Side-chain changes in a nanobody designed against LolA

The target was LolA, the outer membrane lipoprotein carrier protein of Pseudomonadota.

Target sequence: MKNLFKISCALIFSLVAFNSNTHATPSQKTLKMLEDYLNKAHTLTADFEQIDNNGKLSHGKFYLSRPGKLRLQYTDPNPLLIVADGEFLIHHDPSTKEITTMAISETPAEFILRHTINFKEDIKVIKFQEEQNFYKVTLAKTATAEAGTLMLKFSKAPLQLIQWIVIDAQGLDTTVNLTNLKTNAILNEKLFIFKEVSNF

Starting nanobody, numbered sequentially rather than by an antibody scheme: QVKLQESGGGLVQPGESLTLSCAVSVRLIFIDYVGWYRQAPGKQREMVASISDDGSTKYLDSVKGRFTVSRDNTKNTVKLQMNSLKPEDTAIYYCNAGRDFFDNRKDYWGQGTQVTVSS

This is the structural model for those sequences.
Amino acid sequence: MKNLFKISCALIFSLVAFNSNTHATPSQKTLKMLEDYLNKAHTLTADFEQIDNNGKLSHGKFYLSRPGKLRLQYTDPNPLLIVADGEFLIHHDPSTKEITTMAISETPAEFILRHTINFKEDIKVIKFQEEQNFYKVTLAKTATAEAGTLMLKFSKAPLQLIQWIVIDAQGLDTTVNLTNLKTNAILNEKLFIFKEVSNF
Amino acid sequence: QVKLQESGGGLVQPGESLTLSCAVSVRLIFIDYVGWYRQAPGKQREMVASISDDGSTKYLDSVKGRFTVSRDNTKNTVKLQMNSLKPEDTAIYYCNAGRDFFDNRKDYWGQGTQVTVSS
Repeated sequence: MKNLFKISCALIFSLVAFNSNTHATPSQKTLKMLEDYLNKAHTLTADFEQIDNNGKLSHGKFYLSRPGKLRLQYTDPNPLLIVADGEFLIHHDPSTKEITTMAISETPAEFILRHTINFKEDIKVIKFQEEQNFYKVTLAKTATAEAGTLMLKFSKAPLQLIQWIVIDAQGLDTTVNLTNLKTNAILNEKLFIFKEVSNF
Repeated sequence: QVKLQESGGGLVQPGESLTLSCAVSVRLIFIDYVGWYRQAPGKQREMVASISDDGSTKYLDSVKGRFTVSRDNTKNTVKLQMNSLKPEDTAIYYCNAGRDFFDNRKDYWGQGTQVTVSS
């Protein structure tokens, strides 16, 4: 139970889409550009820093290979491991020795692991903000809007995903900043295989 | 834990300058805005200067042109350059950092540093 909460803090996505097709705006053009950016990134790697709701800092490495594959390797202060292997998301907390497994389709991470990302069907754009150097997009799922929200922050020059904020159903926030982001590198498939007695 | 620590206050003569510094315990990439507030004896705390994550600044009218706020993301510091100081600028100066969450925000405060401009 507590380990699922930690997974939720790191990977909770609840997305709702609202269709406003009769009122096309400049923000709709920008949203399409952001959607295309995400879809062109078949793999992602980055270093990450995380602040939870209480201000506790965590660090690690992030790997993603769409569809369905993800690795979050925490290093300090709690060396958690989260692996999505294409079907299941596995959370391993070495401090408690607990291993928790659930279907990716039942996790908030499902959105970023989709083969094709769009902001229209089961996803609602709650808010779009353009600042001088950043775009911010706030998302929720149409069917489960009360389950939480996801904010994505992009730099403009270059266009790059640099931050996400997840707010879960209890209103608890987790902020993740990405650095050294690389897209479309060839990744070792062993990154996405969980082995209880093996360290890669 | 987000923690803020001010430094650089002191006693100065009218017309002199001071630089206040604020060390932030997390990287400023987590912080949406930082700024400075001040509180003189018997008065309410007022915003003096702020700077957002994209570099936009705001200033109290009475300090505009004399004070400059800046942030250094590499050093995790926020500075307030105070020029042409007046006795009216005498106050405790507090560093503030904020994080915006859609319709909510969290604010963090330092302990304050005293600036005294003798009359």

All structures, and the effect of every change, were computed rather than measured.

The first candidate carried F30Y in CDR1. Against the reference, meaning the best design so far and here the starting nanobody, it lost on predicted affinity. Phe30 had rested against the target's Glu49, Gln50, Ile51, Thr175 and Asn177. The tyrosine variant could not be placed reliably, so poor accommodation of the added hydroxyl was only an inference.

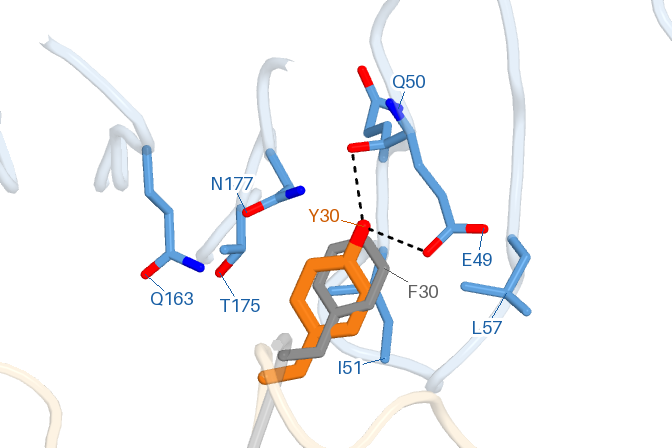
F30Y, with the old side chain gray, the new one orange, and target residues including Glu49, Ile51 and Asn177 blue. In every panel, a dashed line is a polar contact in that particular model; the text follows the consensus of the predictions, so the two can differ.

The next candidate, F30I, was predicted to bind more weakly than the reference. It too gave no dependable model of the complex. Isoleucine is hydrophobic but short and branched, and perhaps could not cover the strand surface as the flat ring had.

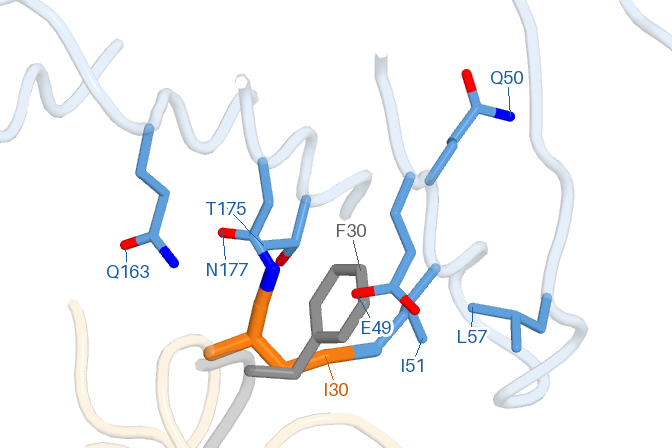
F30I beside target residues including Glu49, Ile51, Thr175 and Asn177.

Judged against the reference, N104Y in CDR3 conferred improved predicted binding, and it was kept. Asn104 had made no lasting contact, whereas tyrosine lay against the target's Met151, Ile165, Ile167 and Asp173 and hydrogen-bonded to Asp173. Covering this largely hydrophobic patch probably explained the gain. The nanobody also shifted: its Val2 met the target's Ile51, Gly55 and Leu57, while its Arg27 lost a salt bridge to target Glu49.

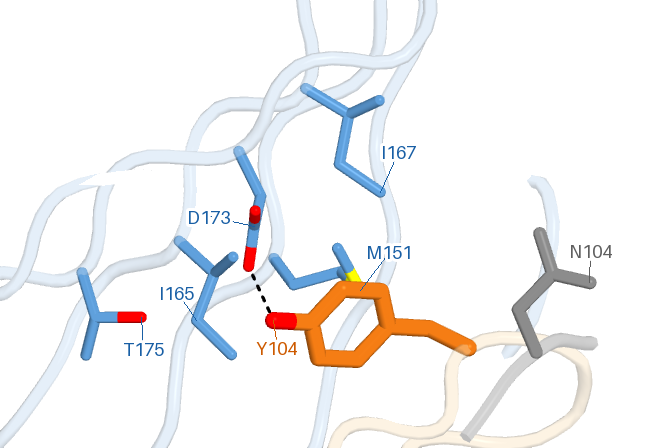
N104Y with target residues Met151, Ile165, Ile167, Asp173 and Thr175.

D53Y in CDR2 appeared to leave the modelled affinity far lower. Although close to the target's like-charged Glu131, Asp53 had touched target Phe134 and formed salt bridges with target Lys136 and Lys153. No reliable arrangement emerged for the variant, but a bulky, neutral tyrosine could not have replaced that charge pairing.

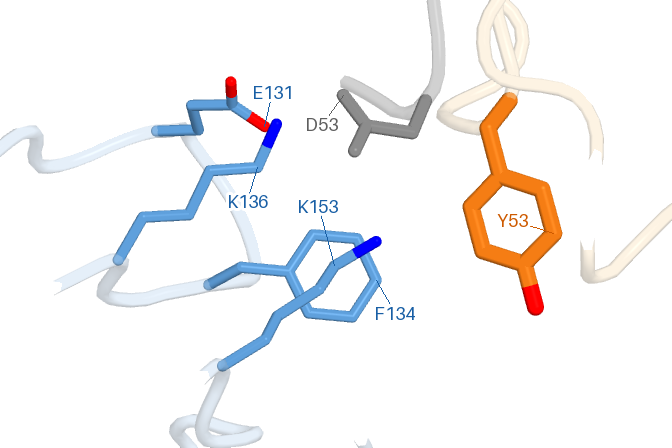
D53Y with target residues Glu131, Phe134, Lys136 and Lys153.

Owing to F102Y in CDR3, the complex was predicted to strengthen, and N104Y+F102Y became the reference. Phe102 had lain on the target's Lys127, Phe128 and Gln129, whereas tyrosine settled against Ile126, Lys127 and Thr138. The nanobody moved again, recovering its Arg27 salt bridge and trading its Val2 contacts for a backbone hydrogen bond from its Gln1 to target Gly55. The new hydroxyl had no evident bonding partner, so the benefit may have come from this reseating.

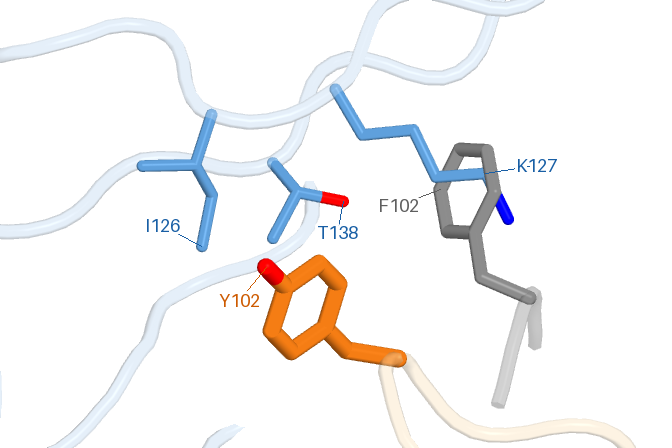
F102Y with target residues Ile126, Lys127 and Thr138, the old binder superimposed on the new pose.

Against the new reference, the reversion Y104N lost heavily on predicted affinity. Tyrosine's packing against target Ile167 and Asp173 disappeared, along with its hydrogen bond to Asp173, and asparagine made no stable contact in return. The result supported the value of Tyr104 even after the nanobody had moved.

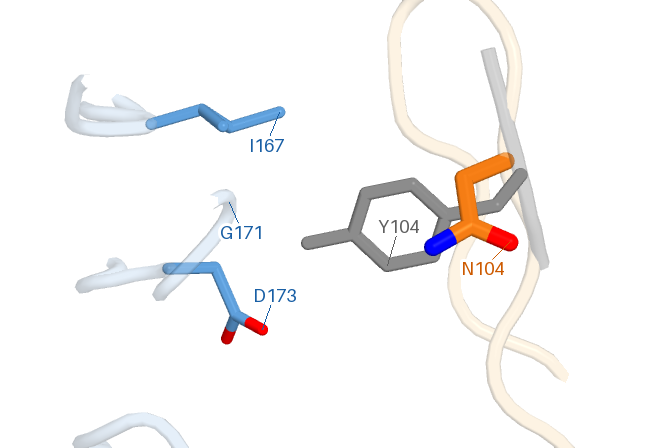
Y104N with target residues Ile167, Gly171 and Asp173.

The F30L candidate was expected to bind far more weakly than the reference. Leucine still reached the target's Glu49, Ile51 and Asn177, but not Gln50 or Thr175. Taken with the tyrosine and isoleucine results, this suggested that the position needed a broad aromatic ring with no polar tip.

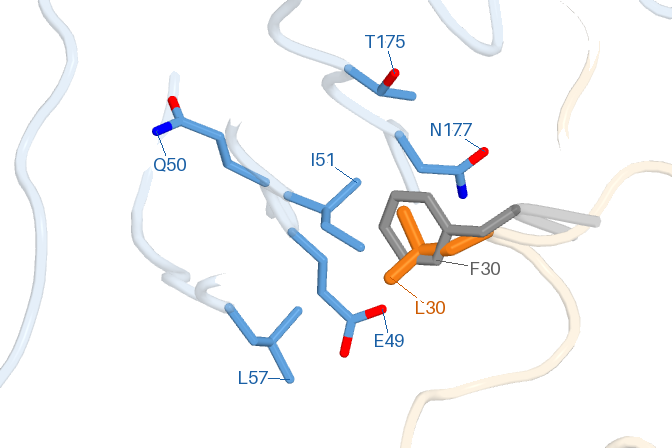
F30L among target residues including Glu49, Gln50, Ile51, Thr175 and Asn177.

Judged against the reference, D54L in CDR2 conferred greatly diminished predicted binding. Asp54 had sat against target Glu131 despite their like charges. Leucine removed that repulsion and spread across the target's Glu131, Gln132, Asn133 and Phe134, so the contacts alone did not explain the loss. Possibly a hydrophobic side chain was a poor match for this polar loop.

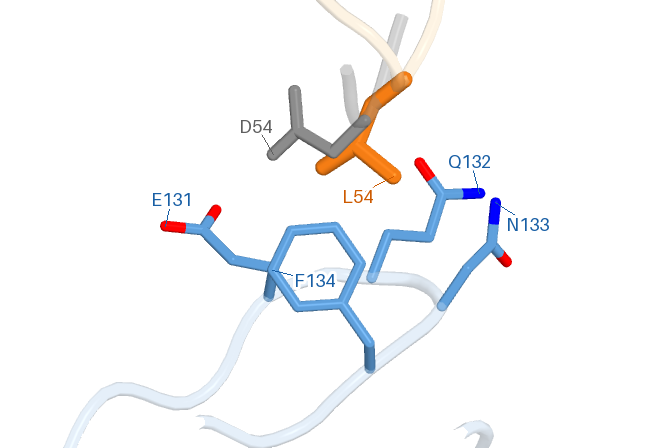
D54L with target residues Glu131, Gln132, Asn133 and Phe134.

K106Y in CDR3 seemed to leave the computed affinity much lower. Lys106 had hydrogen-bonded to the backbone of target Asn53 and formed a salt bridge with target Asp173. The variant's position on LolA was uncertain, but losing the flexible, positively charged link between those residues was a likely cause.

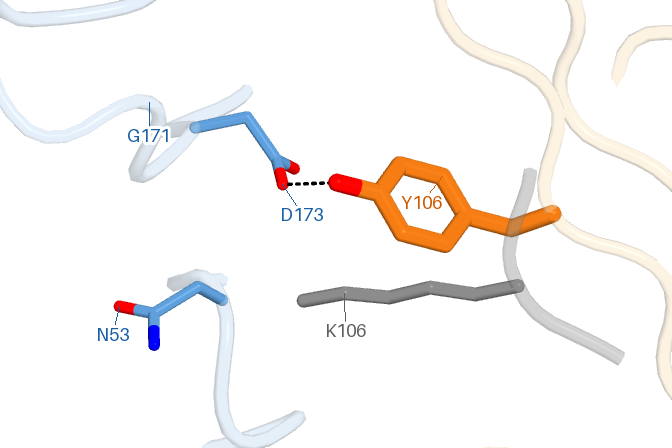
K106Y with target residues Asn53, Gly171 and Asp173.

With V26I in CDR1, the complex was predicted to stay about as strong as before, and the reference kept valine. Both side chains nestled against the target's Ile51 and Leu57, although the variant lost the backbone bond between its Gln1 and target Gly55. This hydrophobic spot apparently tolerated the extra carbon without rewarding it.

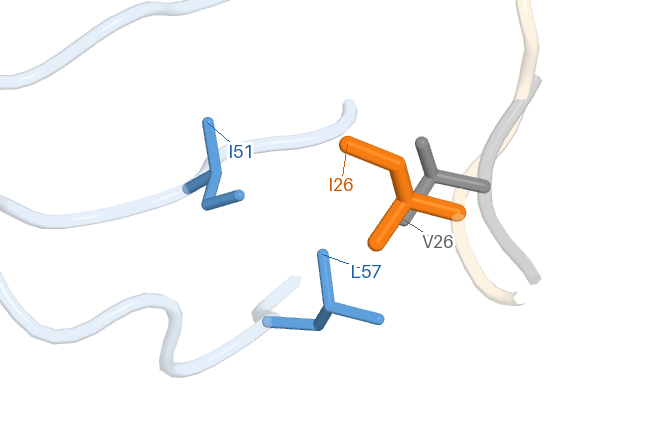
V26I with target residues Ile51 and Leu57.

Against the reference, the candidate with S56R in CDR2 won on predicted affinity, and the change was carried forward. Neither serine nor arginine touched the target consistently, so no direct contact explained the gain. Elsewhere, the nanobody's Val2 took over the bond to target Gly55 and met target Ile51, and the backbone of its Ile29 switched hydrogen-bond partners from target Gln163 to Lys153. Its Arg27 salt bridge was lost.

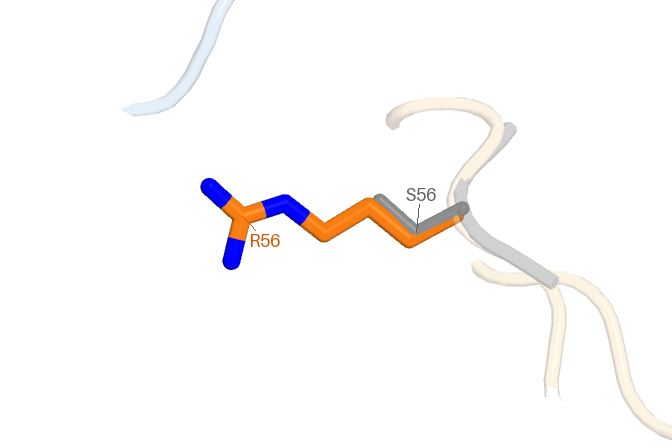
S56R, with no target residue near enough to be drawn.

Compared with this reference, the candidate bearing R105T in CDR3 was modelled as the weaker binder. Neither residue engaged the target steadily, so the effect was presumably indirect, perhaps through the shape of the loop. Nearby, the nanobody's Tyr102 lost target Thr138, and its Phe101 exchanged target Asp173 for Met151.

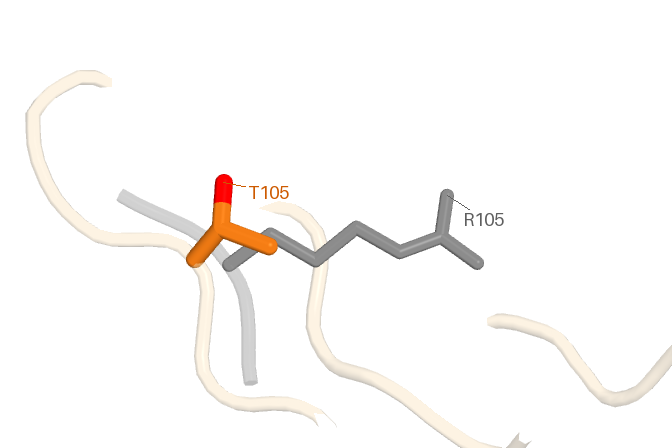
R105T, with no target residue within drawing range.

Judged against the reference, D107E in CDR3 conferred diminished predicted binding. The charge was conserved and neither side chain held a contact with LolA, leaving the cause unclear. Elsewhere, the nanobody's Arg99 stopped packing against target Thr175, and the backbone hydrogen bond from its Phe30 to target Gln163 gave way to simple packing.

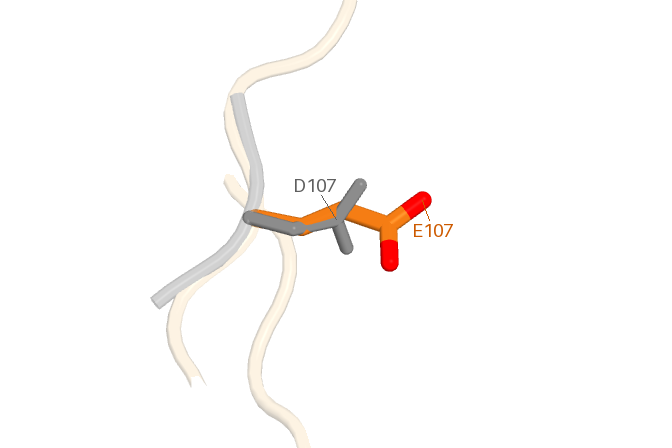
D107E, with no target residue close enough to show.

S52N in CDR2 appeared to leave the predicted affinity lower. Neither residue made a persistent contact, and nothing else at the interface accounted for the result.

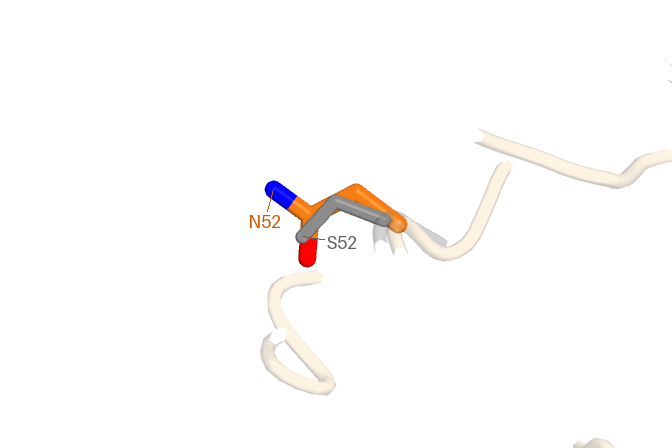
S52N, with no target residue near enough to appear.

Owing to Y104F, the modelled complex weakened. Tyrosine had touched target Ile167 and hydrogen-bonded to target Asp173. Phenylalanine lay more broadly across the target's Met151, Ile165, Ile167 and Asp173, but could not make that bond. Although neighboring contacts also rearranged, this loss and the larger one with asparagine suggested that both hydroxyl and ring contributed.

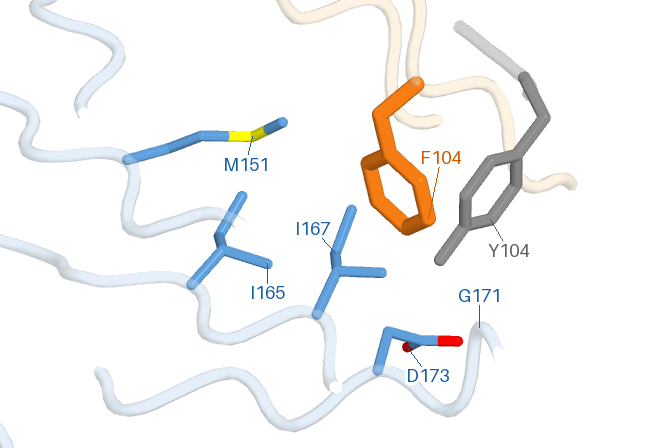
Y104F with target residues Met151, Ile165, Ile167, Gly171 and Asp173.

Against the reference, Y108L in CDR3 lost by a wide margin on predicted affinity. Tyr108 had only grazed the target's Ile51 and Gly55, and leucine kept no regular contact, a difference too small to explain the result. The ring may have braced neighboring residues, since the nanobody's Val26 lost target Ile51 and its Phe101 lost target Asp173.

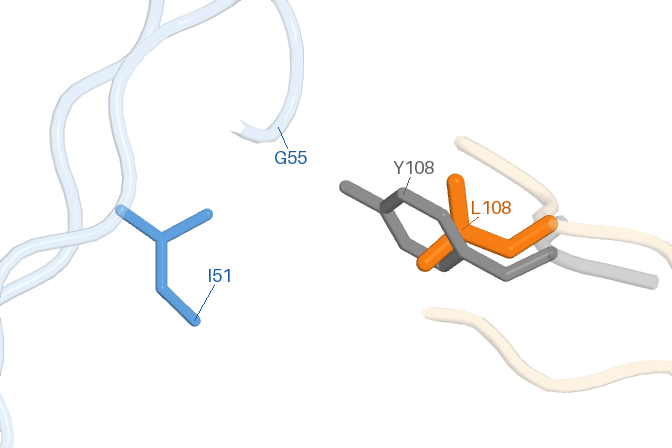
Y108L with target residues Ile51 and Gly55.

The best design overall was therefore S56R+F102Y+N104Y. It was predicted to bind far better than the starting nanobody, with a confidently modelled interface.

Final sequence: QVKLQESGGGLVQPGESLTLSCAVSVRLIFIDYVGWYRQAPGKQREMVASISDDGRTKYLDSVKGRFTVSRDNTKNTVKLQMNSLKPEDTAIYYCNAGRDFYDYRKDYWGQGTQVTVSS

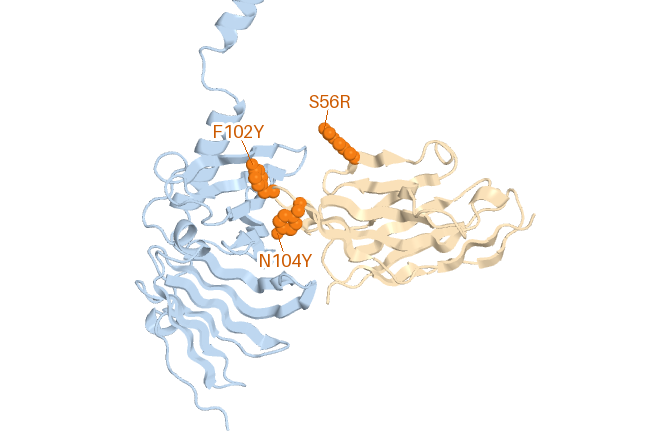
The whole final complex, with LolA pale blue, the nanobody pale orange and the side chains that differ from the start as orange spheres.

The predictions favored a binder that laid aromatic rings across LolA's strands. Binder position 30 did best as phenylalanine, which ended up against target Ile162, Asn177 and Thr179. Tyrosine was preferred at 102, against target Ile126, Lys127 and Thr138, and at 104, where it covered target Ile167 and bonded to Asp173. Either valine or isoleucine at 26 suited target Ile51 and Leu57. Complementary charges accompanied this packing, with binder Asp53 facing target Lys136 and Lys153, and binder Lys106 facing target Asp173. The binder's Asp32, Arg99 and Phe101 also made contacts but were never varied.

The predictions disfavored aliphatic replacements or an added hydroxyl at binder position 30, loss of the hydroxyl at 104, and bulky neutral residues in place of Asp53, Asp54 or Lys106. They also favored arginine at 56 and the retention of Ser52, Arg105, Asp107 and Tyr108, so a binder residue with little or no target contact could not be assumed free to change.